Target, an alkyl sulfatase C-terminal domain-containing protein from a Euryarchaeota archaeon: MEIGEELRRTIEKFVGEVNNNERVQKLIRKWSSVVNIWGRDIDEGYILEVQNGKVISVRKAASKDDATVKVIGDTATLIRMFNGKEKIAHLYLDGVIETYGSERDQIVLDAIARLLWS

Starting design, a 92-residue minibinder: MKEEEIKYLLERFDEFSKMVFNLYVENFGLDASSEEEAYEKFKKKAIKKYSKELKKAKSKEELEKVYKKMKFFFADLLHKRIINKYDEEKLN

Predicted structure:
């Protein structure tokens, strides 16, 4: 399997987990955002469109800047992170990944991860 | 000049911590007044834990790194408190 396809499948699995987890849904029920998850080593990424807590679509990103809320890292790292094998906060603080967006959007992403994989 | 930057950073932290508190309390249906004491305690704890690092920082970049640590430390404490309380109340 190509690593870009593995990233896409990881993200689709993550989306299903977000949409079906009761605690995540309570936390984000009023949250709407567009999030670009970008593999910088392959110049490929995926956009999550979130409306009122539900991820309503996943599409291939046109570029790194296709959304203002971004999670950027090496694709292998993103795959591990979105499978719950690495903590988003630790990777961010260590500079392994970059996150962009409002403080609210960034803490919501961290909280989602905590609720899924605590 | 550093004192003013630290003051501004602490004002940002105050706004951030209030936003996170409201996010959790409102969405999990908990009473804000009953959680206020824990919220204030965690905010003070975060400031105390990082006060030396804030004073030692030599650039805006270093201050921002310390600020990021403060934010996640506070968020972690609040998350654990609120989620544990929600889970306990839901089980009864």
């Amino acid at each position: 399997m190509e690593i870009g396809e593995e990233l896409r499948r990881t993200i689709e699995k993550f989306v299903g987990e977000v949409n079906n987890n009761e605690r995540v849904q309570k936390l984000i029920r009023k949250w709407s955002s567009v999030v670009n998850i970008w593999g910088r080593d392959i110049d490929e990424g995926y956009i999550l469109e979130v409306q009122n807590g539900k991820v309503i679509s996943v599409r291939k990103a046109a570029s790194k800047d296709d959304a203002t809320v971004k999670v950027i890292g090496d694709t292998a790292t993103l795959i591990r992170m979105f499978n719950g094998k690495e903590k988003i906060a630790h990777l961010y603080l260590d500079g392994v990944i970059e996150t962009y967006g409002s403080e609210r959007d960034q803490i919501v992403l961290d909280a989602i991860a905590r609720l899924l994989w605590s | 000049m550093k004192e003013e930057e630290i003051k501004y950073l602490l004002e940002r932290f105050d706004e951030f911590s209030k936003m996170v508190f409201n996010l959790y309390v409102e969405n999990f249906g908990l009473d804000a007044s009953s959680e206020e004491e824990a919220y204030e305690k965690f905010k003070k704890k975060a400031i105390k834990k990082y006060s030396k690092e804030l004073k030692k920082a030599k650039s805006k970049e270093e201050l921002e790194k310390v600020y990021k640590k403060m934010k996640f430390f506070f968020a972690d404490l609040l998350h654990k408190r609120i989620i544990n309380k929600y889970d306990e109340e839901k089980l009864n």

The site is mostly helical. The target offers hydrophobic side chains at Leu27, Ile107, Val108, Ala111 and Leu115, and another patch at Ala89, Tyr92 and Leu93. Its charged residues include Glu22, Glu103, Arg23, Lys26, Arg104 and Arg114, with Arg29 and Lys30 in a loop. The binder engages this surface through helix 1 (positions 12 to 28) and helix 3 (positions 67 to 90).

All structures and binding effects described here are computed predictions, not experimental measurements. Each variant is built on and compared with the template, the best design so far, and every replacement is in the binder.

## Variant 1

Leu23→Phe/Lys65→Arg ranks far lower than the template. The new ring keeps leucine's contact with target Leu27 and reaches target Val108, while position 65 has no stable partner before or after. Binder Met19 and Phe72 both lose target Ile107, so fitting the larger side chain may disturb packing elsewhere.

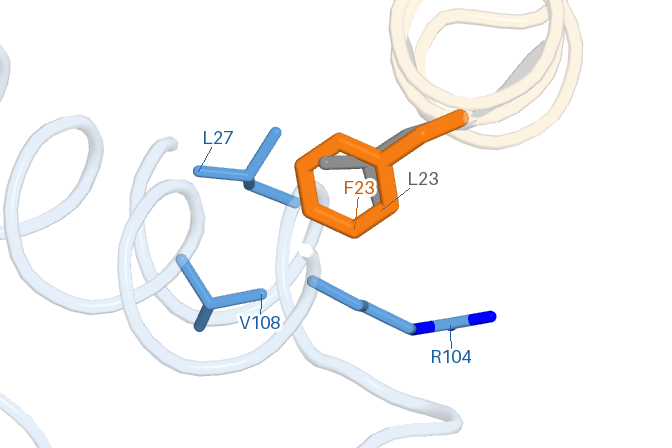
Leu23→Phe near target Leu27, Arg104 and Val108, with the old side chain gray, the new one orange and target residues blue. Each close-up shows one of several predicted models, with close polar atoms joined by dashes; a bond that most other predictions lack is treated as absent in the text.

## Variant 2

With Leu23→Thr/Glu26→Ala, the modelled interface deteriorates sharply. Threonine, shorter and more polar than leucine, gives up target Leu27 and only grazes Arg104. Binder Ala26 gains a backbone hydrogen bond to target Arg29, but this apparently cannot offset the losses, which include binder Met19's contact with target Ile107.

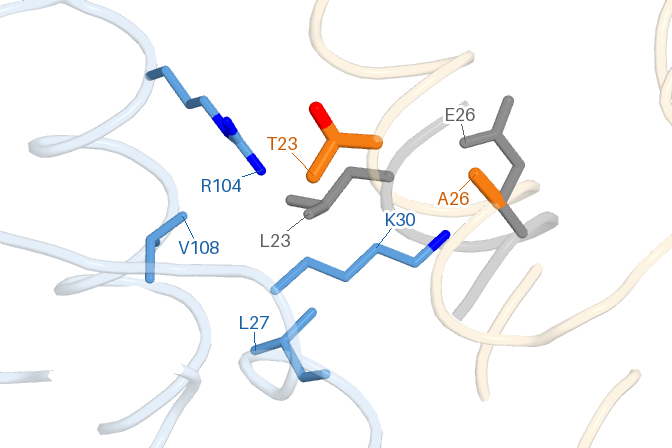
Leu23→Thr/Glu26→Ala with target Leu27, Lys30, Arg104 and Val108.

## Variant 3

Arg12→Lys/Asn27→Lys/Phe28→Asp/His79→Leu is predicted to bind much worse. The first three positions all disengage, giving up a salt bridge to target Glu103, hydrogen bonds to target Leu27 and Arg29, and the ring's packing on target Arg23, Lys26 and Leu27. In helix 3, Leu79 trades target Leu115 for Ala111. Helix 1's loss of contact is the likelier cause.

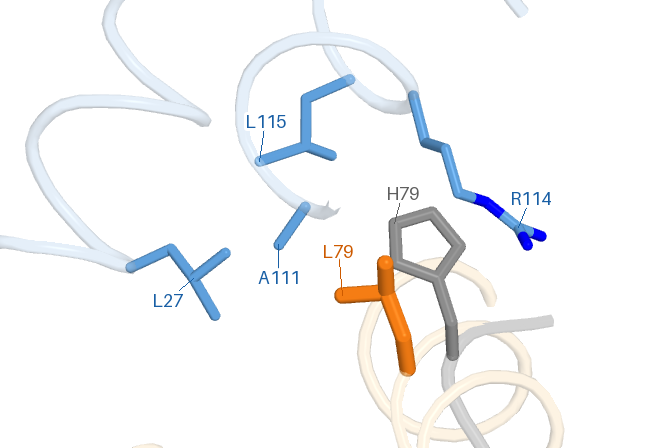
His79→Leu with target Leu27, Ala111, Arg114 and Leu115.

## Variant 4

Leu23→Glu/Phe72→His ranks far lower, and its placement on the target is too uncertain to read contacts from. In the template, binder Leu23 rests on target Leu27, and binder Phe72 on a patch including target Tyr92, Leu93 and Ile107. Making both more polar plausibly costs hydrophobic burial, though their shares cannot be separated.

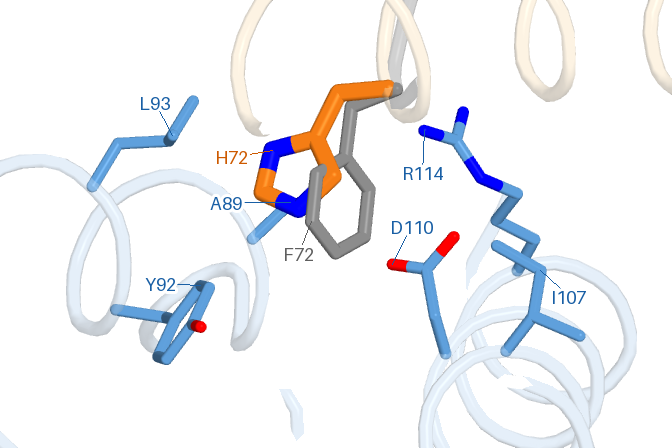
Phe72→His, laid onto the template's pose, with target Ala89, Tyr92, Leu93, Ile107, Asp110 and Arg114.

## Variant 5

For Tyr67→His/Ile83→Glu, the predicted effect is strongly negative. Histidine loses tyrosine's hydrogen bond and packing with target Glu103. Glutamate forms a salt bridge with target Arg23 but abandons Leu115, and the binder's contacts with target Leu27 and Ile107 also thin out. A new charge pair seems a poor exchange for this packing.

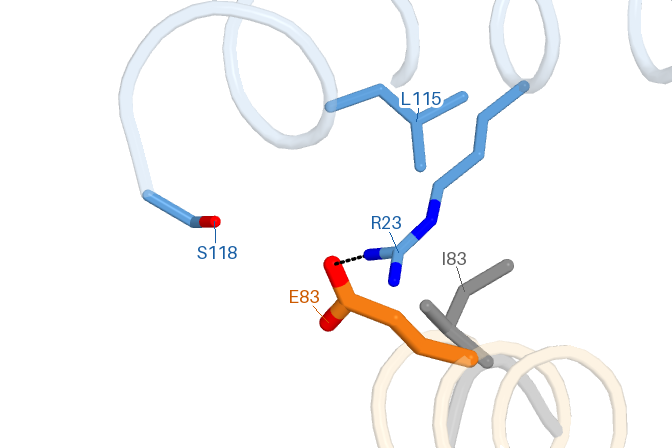
Ile83→Glu with target Arg23, Leu115 and Ser118.

## Variant 6

Leu23→Phe/Phe28→Glu/Lys68→Leu/Asp76→Trp ranks lower. In helix 1, Phe23 lies on target Arg104 instead of Leu27, and Glu28 swaps aromatic packing for salt bridges to target Lys26 and Arg29. In helix 3, Leu68 and Trp76 broaden hydrophobic contact but sacrifice a hydrogen bond to target Tyr92 and a salt bridge to Arg114. Uncovering target Leu27 may outweigh the gains.

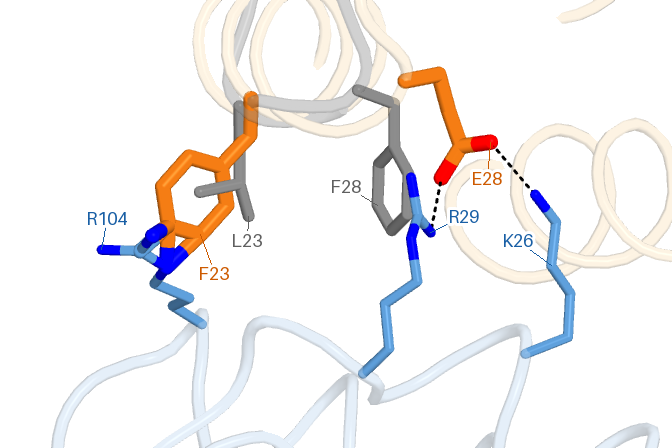
Phe28→Glu and Leu23→Phe with target Lys26, Arg29 and Arg104, the old binder laid onto the new pose.

## Variant 7

The modelled interface deteriorates greatly with Arg12→Leu/Phe28→Ile. Leucine cannot keep arginine's salt bridge to target Glu103, and binder Tyr67 loses that partner too. Isoleucine retains target Leu27 but misses Arg23 and Lys26, suggesting that position 28 benefits from a ring's breadth as well as its hydrophobicity.

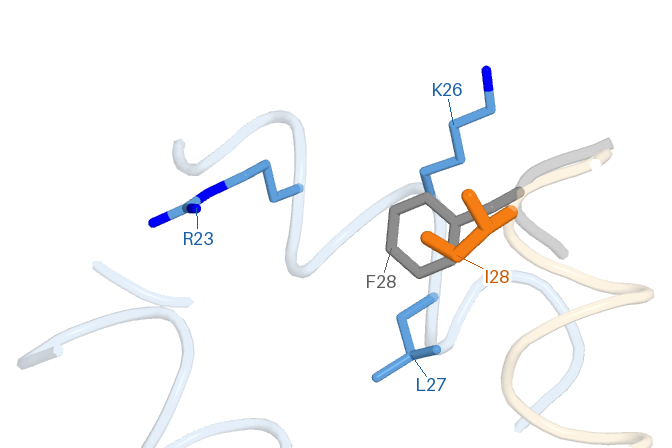
Phe28→Ile with target Arg23, Lys26 and Leu27.

## Variant 8

Arg12→Gln/Met19→Glu/Tyr24→Phe/Glu26→Ala is predicted to bind far worse. Binder Gln12 loses the bridge to target Glu103, and Glu19 only brushes target Arg104, where methionine packed against both Arg104 and Ile107. Binder Phe24 adds target Ala111, while position 26 stays marginal. A charge beside the hydrophobic Ile107 is one plausible liability.

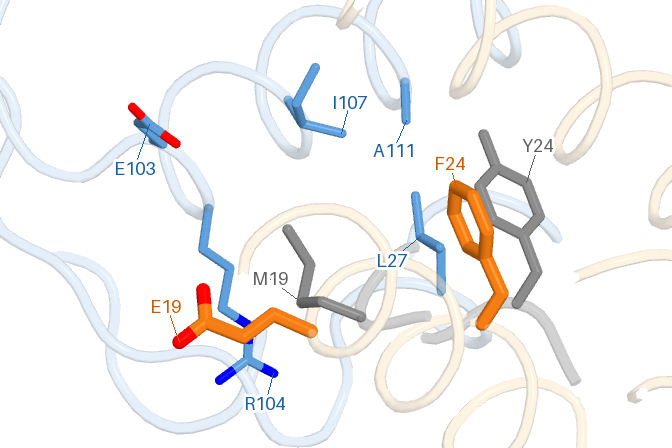
Met19→Glu and Tyr24→Phe with target Leu27, Glu103, Arg104, Ile107 and Ala111.

## Variant 9

The predicted effect of Lys69→Leu/Lys71→Arg is negative. Locally, both look reasonable: leucine settles onto target Leu93, which lysine only skimmed, and arginine preserves the salt bridge to target Glu103. However, binder Phe16, Met19 and Phe72 each lose a contact, so the cost may lie in a shift of the wider interface.

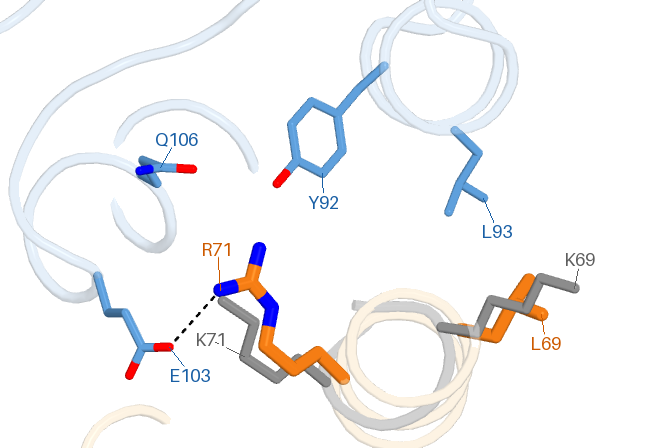
Lys69→Leu/Lys71→Arg with target Tyr92, Leu93, Glu103 and Gln106.

## Variant 10

Phe16→Tyr/His79→Glu ranks about level with the template, which is retained. Tyrosine packs on target Glu103 and Ile107 as phenylalanine does, and glutamate keeps target Arg114 while releasing Leu115. Binder Arg12 and Tyr67 lose their polar bonds to target Glu103 without an overall penalty, suggesting that neither bond is essential.

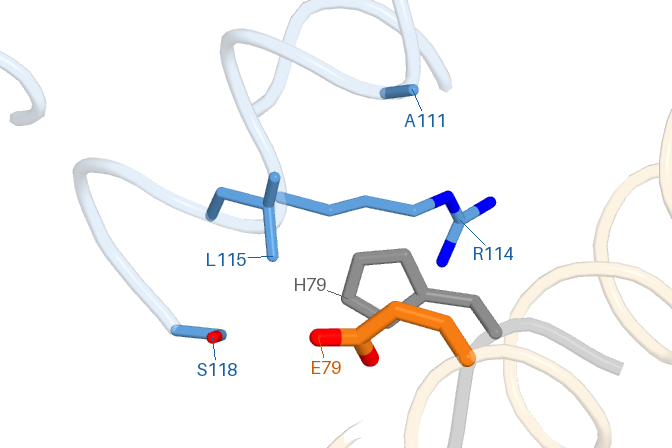
His79→Glu with target Ala111, Arg114, Leu115 and Ser118.

## Variant 11

Leu23→Phe/Glu26→Asp/Asn27→Gly/Ala75→Leu ranks higher and becomes the template. Where leucine touched only target Leu27, the ring now also spans Ile107, Val108 and Ala111. Binder Asp26 forms a salt bridge with target Lys30, and both Asp26 and Gly27 make backbone hydrogen bonds to target Arg29. Binder Leu75 loses alanine's contact with target Ile107 and sits loosely by Asp110 and Arg114.

Phe23 also appears in two lower-ranking variants, so context seems to matter. Removing the side chain at binder position 27 may let helix 1 seat differently, but no replacement is isolated here.

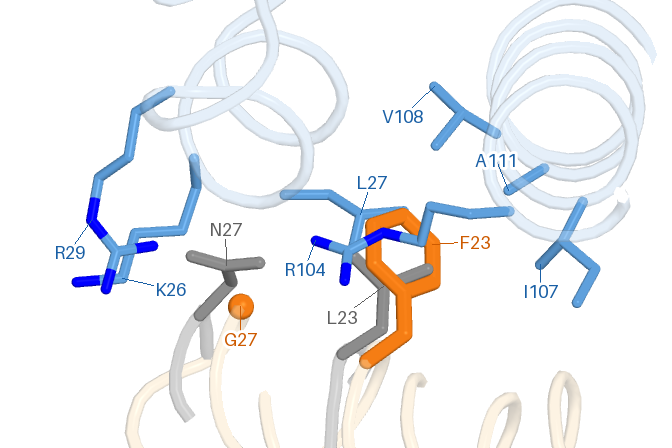
Leu23→Phe and Asn27→Gly with target Lys26, Leu27, Arg29, Ile107, Val108 and Ala111.

## Variant 12

Phe16→Met/Phe23→Tyr/Phe72→Ser/Leu75→Phe has an essentially neutral predicted effect and is not adopted. Binder Tyr23 gains a hydrogen bond to the backbone of target Leu27 but loses Ile107 and Ala111, and binder Met16 also leaves Ile107. Serine largely vacates the target's Tyr92 patch. Binder Phe75 covers target Ile107, Asp110, Ala111 and Arg114, perhaps compensating.

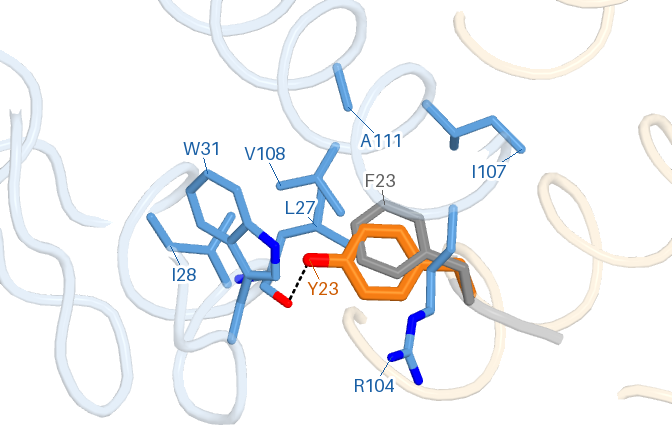
Phe23→Tyr with target Leu27, Ile28, Trp31, Ile107, Val108 and Ala111.

## Variant 13

The modelled interface improves with Phe16→Met/Val20→Ala, and both replacements carry forward. Methionine still packs on target Glu103 and Ile107, and alanine on Ile107. Elsewhere, binder Tyr24 gains target Leu27, binder Lys69 gains target Leu93 as Phe72 leaves it, and binder Tyr67 recovers its hydrogen bond to target Glu103. Slimmer side chains may let the helices settle better around the target's Ile107.

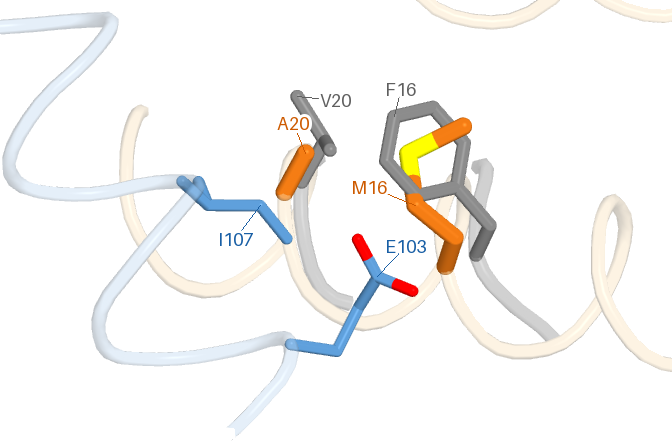
Phe16→Met/Val20→Ala with target Glu103 and Ile107.

## Variant 14

Phe23→Tyr/Lys65→Arg/Lys69→Ile/Phe72→Met leaves the ranking about the same, so the template stands. Helix 3 gains a salt bridge from Arg65 to target Asp94, and all three of its new side chains touch target Leu93. In helix 1, Tyr23 again trades target Ile107 for a backbone hydrogen bond, and Asp26 loses the target loop. Gains and losses may cancel.

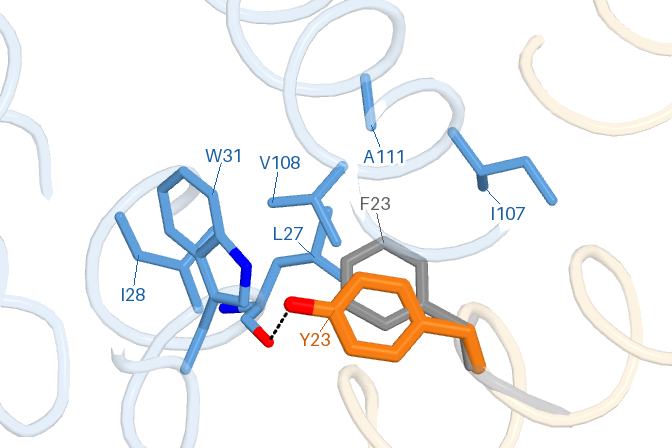
Phe23→Tyr with target Leu27, Ile28, Trp31, Ile107, Val108 and Ala111.

## Variant 15

Lys43→Arg/Asn84→Lys is predicted to bind about as well as the template and is set aside. Neither position, in helix 2 and helix 3 respectively, holds a lasting contact with the target before or after, which fits the lack of change.

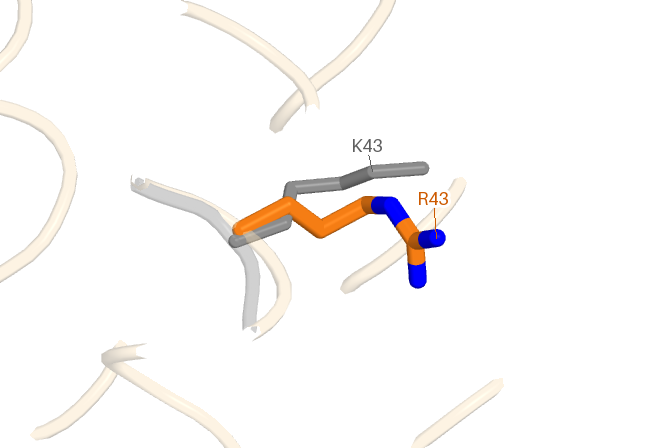
Lys43→Arg, with no target residue close enough to be drawn.

## Variant 16

With Lys65→Arg/Lys90→Gln, the ranking hardly moves and the template stays. Arginine turns a glancing contact into a salt bridge with target Asp94, plus packing and a backbone hydrogen bond at Leu93. Glutamine, being uncharged, forfeits the bridge to target Glu22. One peripheral charge pair is exchanged for another.

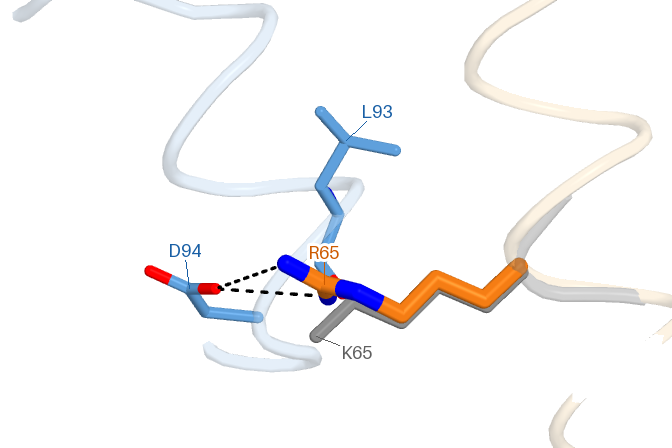
Lys65→Arg with target Leu93 and Asp94.

## Variant 17

The predicted effect of Glu15→Ser/Phe72→Ile is negligible, and neither is kept. Position 15 stays clear of the target. Isoleucine maintains the ring's contacts with target Ala89 and Tyr92 and takes over Leu93 from binder Lys69, so this patch appears not to need an aromatic partner.

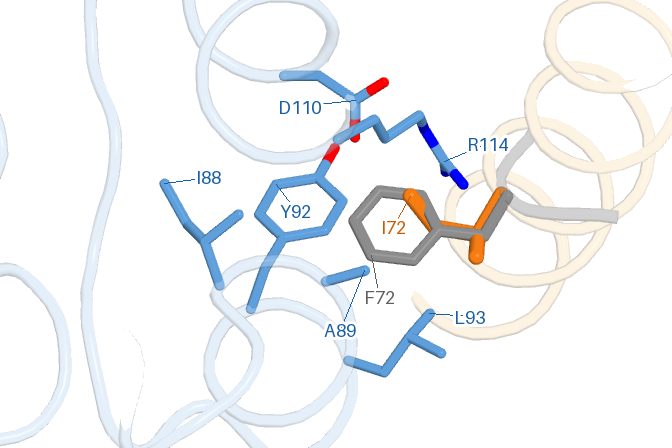
Phe72→Ile with target Ile88, Ala89, Tyr92, Leu93, Asp110 and Arg114.

## Variant 18

Lys65→Arg/Asp87→Glu ranks alongside the template without displacing it. Arginine again engages target Leu93 and Asp94, while glutamate keeps aspartate's salt bridge to target Arg23 and adds packing. These extra contacts bring no evident gain, perhaps because exposed polar groups are already well satisfied by water.

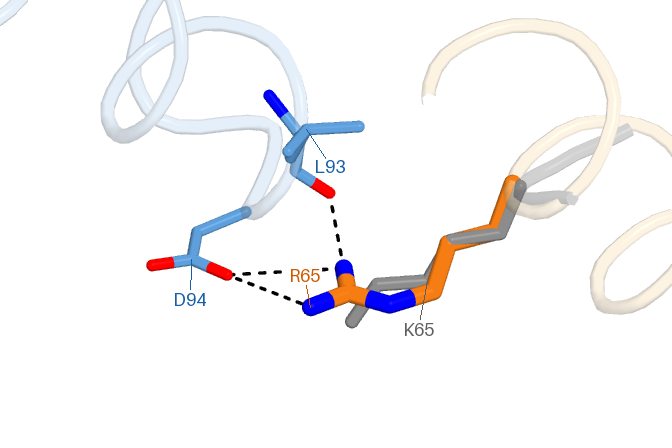
Lys65→Arg with target Leu93 and Asp94.

## Variant 19

Lys69→Tyr/Phe72→Ala leaves the modelled interface about as favorable as before and is not adopted. Tyrosine rests on target Leu93 as lysine did. Alanine touches the same residue but loses target Ala89 and Tyr92, suggesting that this template depends little on a large side chain at position 72.

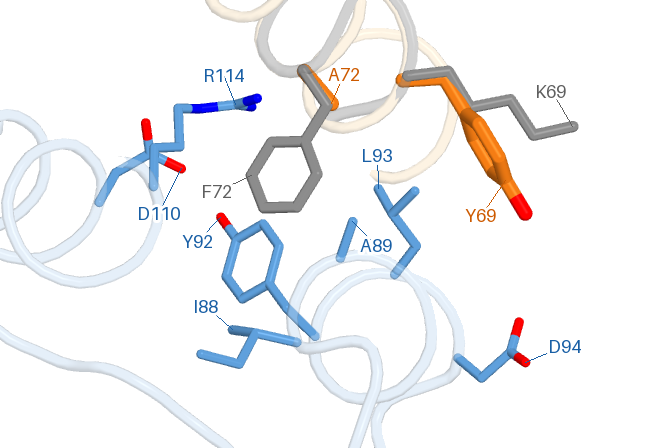
Lys69→Tyr/Phe72→Ala with target Ile88, Ala89, Tyr92, Leu93, Asp94 and Arg114.

## The final design

The best design overall is variant 13: MKEEEIKYLLERFDEMSKMAFNFYVDGFGLDASSEEEAYEKFKKKAIKKYSKELKKAKSKEELEKVYKKMKFFFLDLLHKRIINKYDEEKLN

It carries Phe16→Met/Val20→Ala/Leu23→Phe/Glu26→Asp/Asn27→Gly/Ala75→Leu, ranks higher than the starting design, and has a confidently predicted interface.

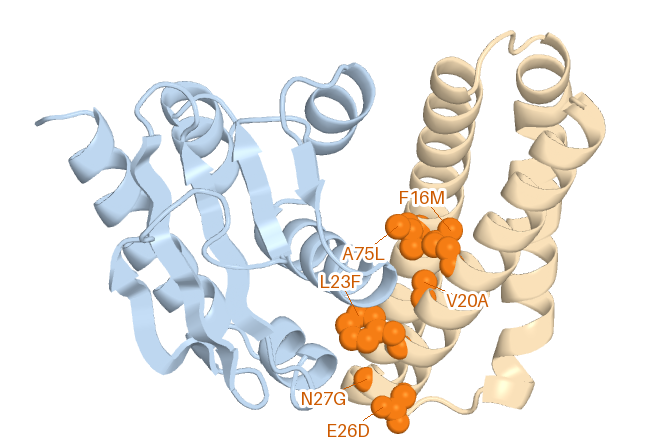
The whole final complex, with the target pale blue, the binder pale orange and side chains that differ from the start as orange spheres.

## What the target wants

The predictions favor hydrophobic coverage of target Leu27, Ile107 and Val108 by binder helix 1. That means flexible methionines at 16 and 19, a small side chain at 20, and aromatic rings at 23, 24 and 28. Phe23 does well in a design that also has Asp26 and Gly27 engaging the target's Arg29–Lys30 loop. Since replacements were tested in groups, the evidence supports combinations more than single residues.

Along helix 3, the favored design covers target Leu115 with His79 and Ile83, and pairs binder Lys71, Asp76, Asp87 and Lys90 with target Glu103, Arg114, Arg23 and Glu22, respectively. Binder positions 65, 69 and 72 tolerate variety in the later templates, without any gain.

The predictions argue against charges at binder positions 19, 23, 28 and 83, a small polar residue at 23, and losing the ring at 28, all of which occur only in lower-ranking variants. Above all, they discourage trading central hydrophobic packing for extra salt bridges at the rim.